# Refining a minibinder against a MarR-type protein

The target is an HTH marR-type domain-containing protein from Micrococcales.

Target sequence: MILLEVVHTLRAFRVAGQHQGRHAIAGTQVGVLHCLTRDDARVSDIAKQLVMSTSVVSRAVETLEHDGLVRRRSDQADGRASVISLTEKGRADLAQRYQYVSERFATGLQDWTPAEKEDALRILQRLNTNLDQLTEVLVSDERDNHSA

Starting binder: MSEIIKKLEDIIKTSKDENEKYIARYQLVQILIAQKDDDKAYENLKELAKNPKMFLINIAYSDDFQKVLDKVEKKGKLESVLKFLQ

The predicted pose of the binder on its target:
């Protein structure tokens, strides 16, 4: 039952985001931005993390690049492969999306008691720990380039 | 179209890459829905749900996957599919 409720919650966030455009915290462009907060990556790496085809991710990257939210550079080891990174504008865009949704979510919880909010936070933190084990956003066992 | 379906089914059967198999099955679901073969589409969507990690990632980030689920929900079949997450 817990995973079913998670699905309903995620879909509710997506429905809400569809009406708010640039403030959405879900969707393919947001997924790309989120992957890049951890490390620069190639389109193929992002596609693996998001469980999508490279063509879908490539189109999202093109839009994000056009909007100045990401940039490409040539991979030093392979000049034919591009590495994608967040721009400062891209980091700010993603941060503003999370802030906006957080503020609206807090408004939606105004009828909750402080105890209910504290309990929900505790339960969600436990659930997030478990979901990192089950639904890890393709943070593979691959070593982080930053550790070199 | 029939050739595309055969290629996807071959990937599902033979690939050793779980991401590739999952993506191929998802693409098959899209084609089956477009062809109005709803029963086969639902059966394949239930198979996707048996991988809850990839299914949830698609729900969070795949715009096309949400469109699929919206159509399934309008047909009253979404709860039947989601039972396979449990």
């Amino acid at each position: 039952m817990i995973l079913l409720e998670v699905v309903h919650t995620l879909r509710a966030f997506r429905v809400a985001g569809q009406h708010q455009g640039r403030h959405a915290i879900a969707g393919t462009q947001v997924g790309v931005l989120h992957c890049l907060t951890r490390d620069d990556a190639r389109v193929s790496d992002i596609a693996k993390q998001l469980v999508m085809s490279t063509s879908v991710v490539s189109r999202a990257v093109e839009t994000l690049e056009h909007d100045g939210l990401v940039r490409r550079r040539s991979d030093q080891a392979d000049g034919r492969a591009s590495v994608i990174s967040l721009t400062e504008k891209g980091r700010a865009d993603l941060a503003q999306r999370y802030q906006y949704v957080s503020e609206r979510f807090a408004t939606g919880l105004q009828d909750w008691t402080p105890a209910e909010k504290e309990d929900a936070l505790r339960i969600l933190q436990r659930l997030n720990t478990n979901l990192d084990q089950l639904t890890e956003v393709l943070v593979s066992d691959e070593r982080d380039n930053h550790s070199a | 179209m029939s050739e595309i379906i055969k290629k996807l089914e071959d990937i599902i059967k033979t690939s050793k890459d779980e991401n590739e198999k999952y993506i191929a099955r998802y693409q098959l679901v899209q084609i089956l829905i477009a062809q109005k073969d709803d029963d086969k589409a639902y059966e394949n969507l239930k198979e996707l749900a048996k991988n809850p990690k990839m299914f949830l990632i698609n729900i969070a980030y795949s715009d096309d996957f949400q469109k699929v689920l919206d159509k399934v929900e309008k047909k009253g079949k979404l709860e039947s599919v989601l039972k396979f997450l449990q």

All structures and binding outcomes here were computed, and none was measured in an assay.

## Binder helices 4 and 5

The first step, L56P with Q66L, gave a binder predicted to be far less potent than the starting design. No reliable complex emerged. L56 had grazed target L3, V6, V7 and L10 from helix 4, which proline could disrupt. Q66 had hydrogen-bonded to target R11, as a leucine side chain cannot.

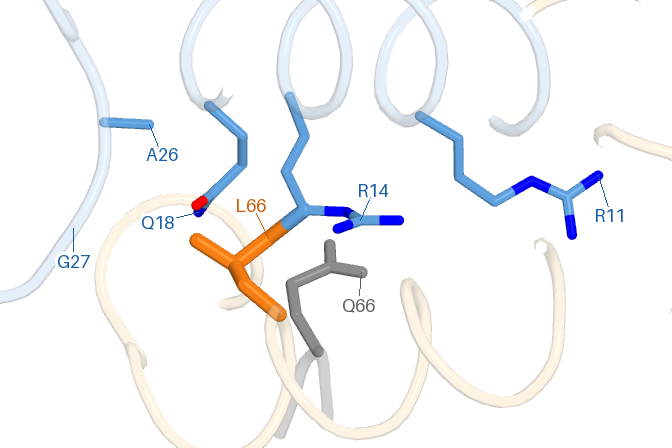
Q66L near target R11 and R14, with the old side chain gray, the new one orange and target residues blue. In every panel, a dashed line is a polar contact in that particular model; the text counts only contacts that most of the models share.

For K53H, Y61T and L69W, predicted affinity was severely compromised, and the binder's position became uncertain. K53 had rested against target L134 and T135, and L69 against target R11. Y61 had hydrogen-bonded through its backbone to target T28 and contacted target G31 and L50, a surface that threonine may be too small to cover.

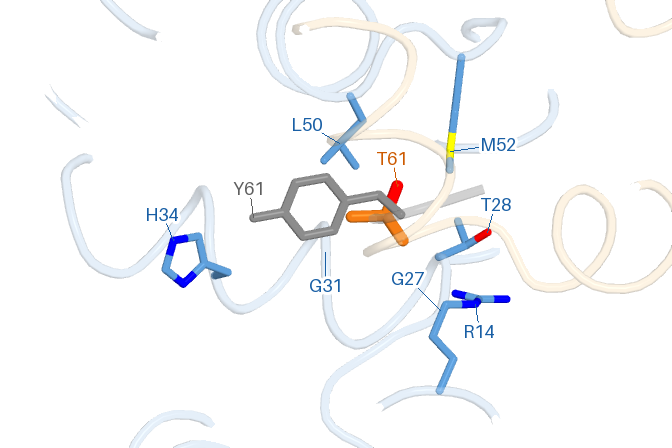
Y61T near target T28, G31 and L50.

The D63L and Q86N variant's computed affinity was lower than the starting design's. D63 had formed a salt bridge with target R14 and hydrogen bonds with target T28, whereas leucine merely lay against target R14 and G27. Backbone hydrogen bonds from binder A60 and Y61 also disappeared. A new bridge from binder D70 to target R14 and N86's slight contact with target L3 apparently did not compensate.

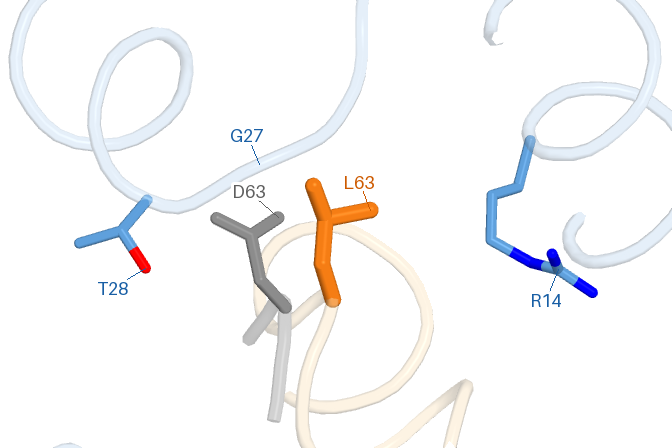
D63L near target R14, G27 and T28.

## Around target R11 and R14

The N19R, I59V and Q66E form performed better in the predictions than the starting design and became the best design so far. E66 turned a hydrogen bond with target R11 into a salt bridge, although binder D70 lost its own. V59 stayed against target V7 and L10 and added a backbone hydrogen bond to target R14. R19 leaned on target K48, giving up asparagine's hydrogen bond to that residue's backbone. Pairing an acid with arginine plausibly helped, but no mutation was tested alone.

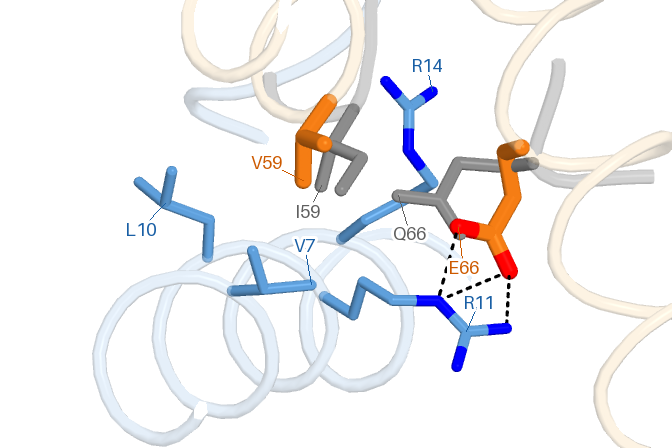
I59V and Q66E near target V7, L10, R11 and R14.

With E18D, D63T and E79S, the modelled complex weakened greatly. Threonine only brushed target R14, G27 and T28, losing D63's salt bridge and hydrogen bonds, which again suggested that the aspartate mattered. The other changes involved faint contacts: D18 approached target V139 and E142, and S79 lost touch with target L4.

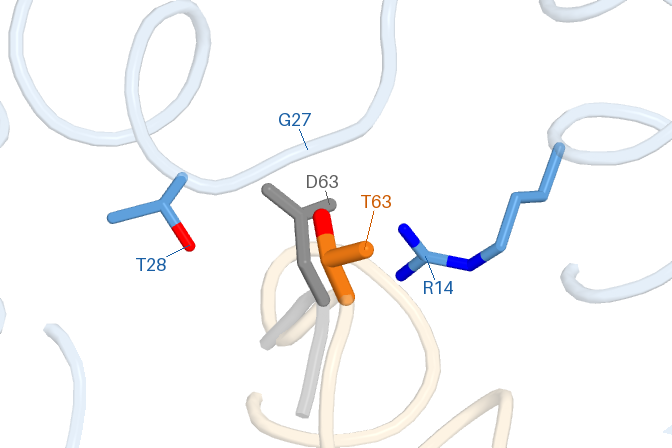
D63T near target R14, G27 and T28.

## Binder helix 2 and target V51

E18K with L78I left the binder about as potent, by prediction, as the best design so far, and was not kept. Position 18 went from no lasting contact to grazing target E142, while position 78 skimmed target R11 before and after. Both seemed too peripheral for even a charge reversal to count.

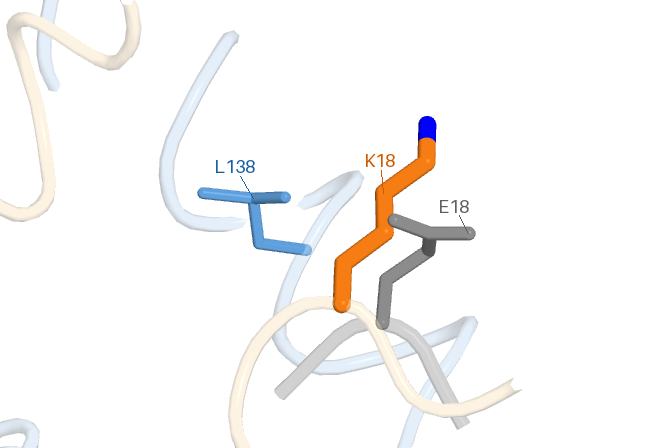
E18K near target L138.

For Y22F with M54F, predicted affinity improved, making this the best design so far. Both phenylalanines lay against target V51, like their predecessors, and their nonpolar rings may have suited that valine better. Binder R19, I23 and Y61 gained contacts with target V51, S53 and V30, respectively. Binder I57 lost touch with target V51, and binder N58 lost its hydrogen bond to target L50's backbone. The credit could not be divided between the mutations.

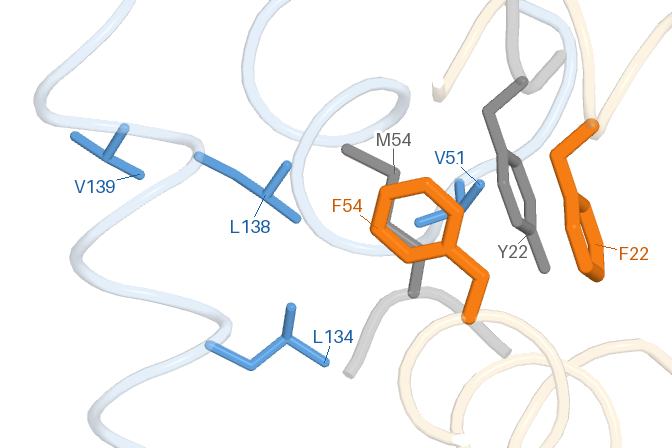
M54F and Y22F near target V51, L134 and L138.

## The flanks of the interface

The K53R, L56F and L78A variant's computed affinity was lower than that of the best design so far. Yet R53 traded a faint contact with target L134 for a salt bridge with target D132, and F56 spread from target V6 to L3, V7, L10 and L131. A78 no longer reached target R11. In helix 6, binder E79 lost its hydrogen bond to target H8 and binder L82 left target V7, so the bulkier residues may have shifted the fit.

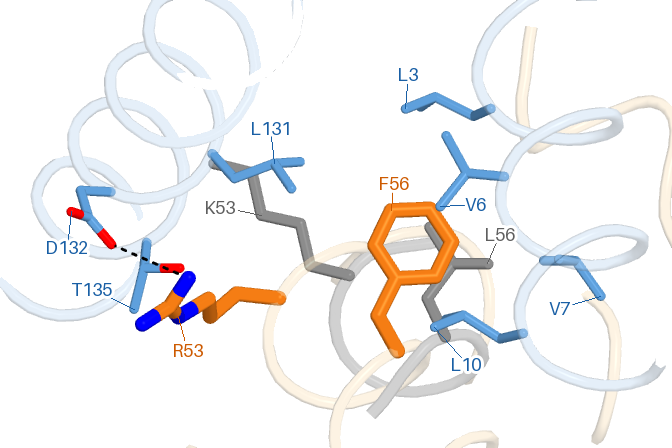
L56F and K53R near target V6, L10, L131 and D132.

The M1S, N51Q and D70N form performed on a par with the best design so far in the predictions and was set aside. Binder positions 1 and 51 lay in loops with no lasting target contact. D70 was by now only grazing target R11, as N70 did, so its charge seemed dispensable.

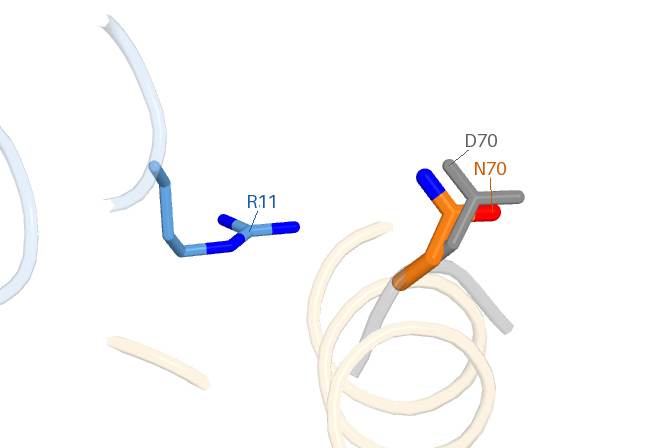
D70N near target R11.

## The binder stretch facing target G27 and T28

With A60E and Y61F, the modelled complex weakened drastically, and no dependable arrangement was found. A60 had sat against target L10, its backbone hydrogen-bonded to target R14 and G27. Glutamate probably brought too much bulk and charge there. Y61F also removed the hydroxyl from a residue touching target V30, G31 and L50, and either change could have been responsible.

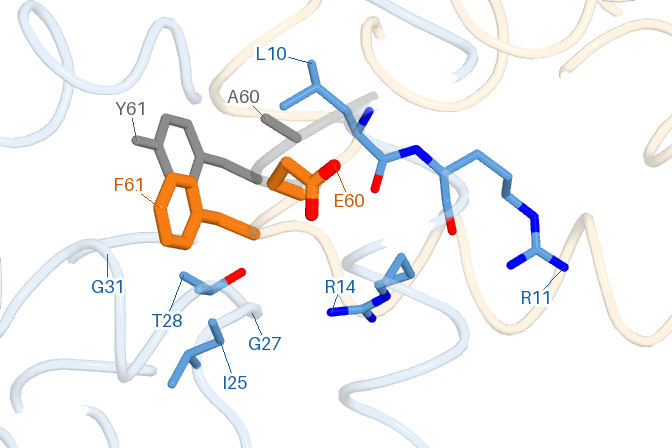
Y61F and A60E near target L10, R14, G27 and T28.

A60F with L69Y gave a binder expected to be less potent than the best design so far. F60 kept alanine's backbone hydrogen bonds and reached target I25 and A26, while Y69 added target V7 to leucine's contact with target R11. However, binder P52, F55 and Y61 lost contact with target L3, V7 and V30, respectively. The larger rings may have displaced the existing fit.

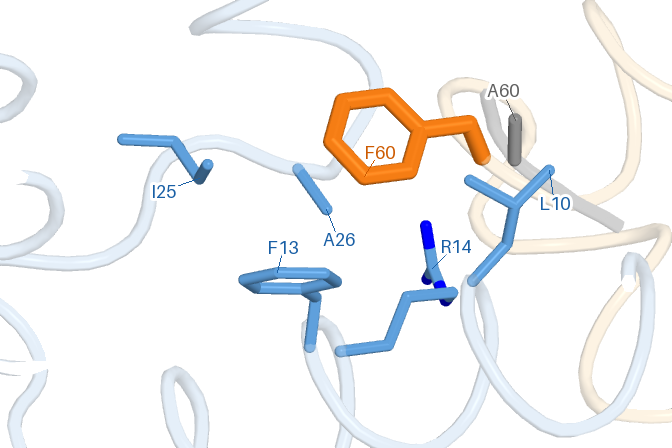
A60F near target L10, R14, I25 and A26.

## The charged and nonpolar patches

For E66Q with L82M, predicted affinity was compromised. E66 had by now been bridging both target R11 and R14, whereas glutamine's only polar link was a hydrogen bond to the former. Binder D70 regained its bridge to target R11, apparently without making up the difference. This fitted the earlier gain with Q66E, although M82 also lost leucine's contact with target V7.

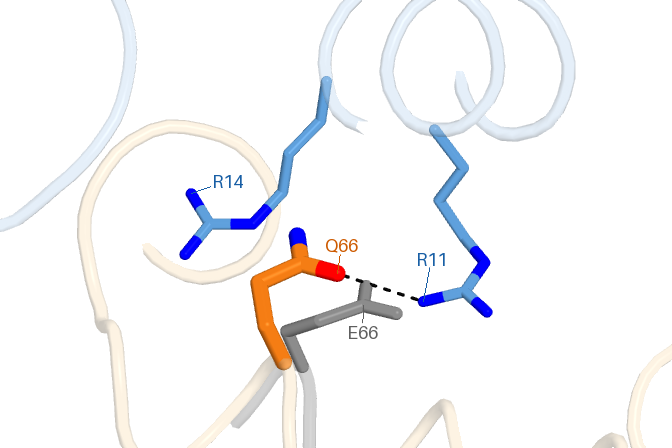
E66Q near target R11 and R14.

The I23M, I57V and E73A variant's computed affinity was lower than that of the best design so far. M23 still touched target V51, M52 and S53, and V57 still touched target L50. The clearest loss, and a plausible cause, was E73's salt bridge to target R11, even though binder D70 formed one instead.

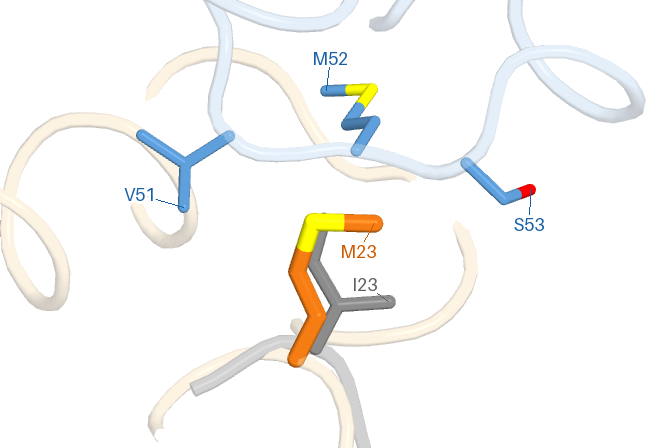
I23M near target V51, M52 and S53.

The Y61W, S62L and D63Y form performed far worse in the predictions than the best design so far and could not be placed reliably. S62, in a loop, had only skimmed target R14, T28 and M52. Enlarging it and both neighbours probably crowded the backbone hydrogen bonds to target T28, and D63Y removed the charge paired with target R14.

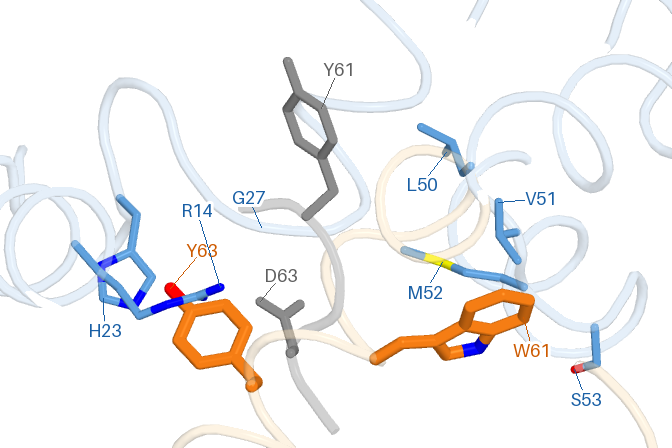
Y61W and D63Y, laid onto the earlier design's pose, near target R14, G27 and L50.

With I23Q and V59E, the modelled complex weakened greatly, leaving no trustworthy binding position. I23 had rested on target V51, M52 and S53, and V59 on target V7 and L10. These largely nonpolar surfaces probably offered little to repay burying an amide or a charge.

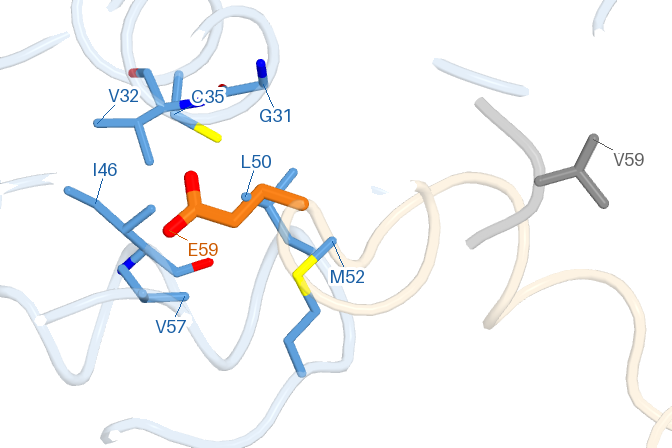
V59E, laid onto the earlier design's pose, with target V32, L50 and M52.

F54W, Y61F and L69D gave a binder predicted to be far less potent than the best design so far. W54 extended from target V51 to T135 and V139, and D69 added a salt bridge at target R11. F61 kept its backbone hydrogen bonds but lost target V30. Binder N58 lost its hydrogen bond to target V51's backbone, binder V59 left target V7, and binder E18 approached the like-charged target E142. The contacts singled out no cause.

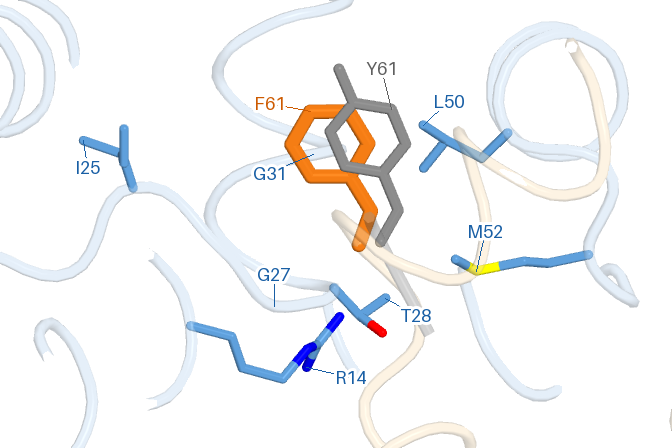
Y61F near target T28, G31 and L50.

## The whole interface

The best design overall carried N19R, Y22F, M54F, I59V and Q66E. It was predicted to bind better than the starting design, with a confidently modelled interface.

Final binder: MSEIIKKLEDIIKTSKDEREKFIARYQLVQILIAQKDDDKAYENLKELAKNPKFFLINVAYSDDFEKVLDKVEKKGKLESVLKFLQ

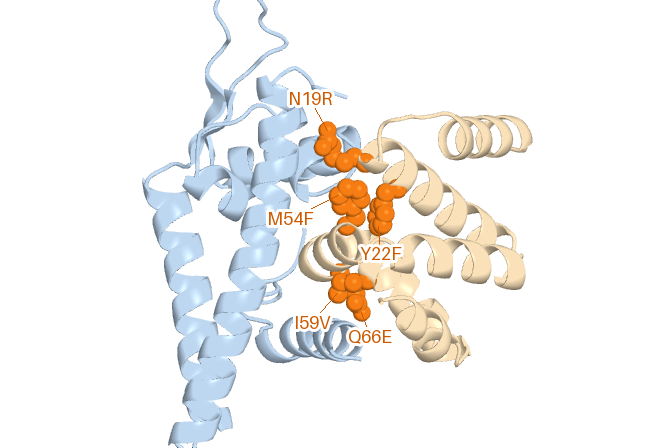
The final complex, with the target pale blue, the binder pale orange and the changed side chains as orange spheres.

The predictions favored acidic binder residues facing target R11 and R14, namely D63, E66 and E73. They favored nonpolar ones elsewhere: F22, I23 and F54 around target V51, and V59 and L82 against target V7. At the centre, they favored a small A60 and a tyrosine at 61, with backbones hydrogen-bonded to target G27 and T28.

They disfavored replacing A60, Y61 or D63, introducing proline into helix 4, putting polar side chains on the nonpolar patches, and adding bulk at binder positions 56 and 69, even when it brought new contacts. Because mutations always came in groups, each preference remained an inference.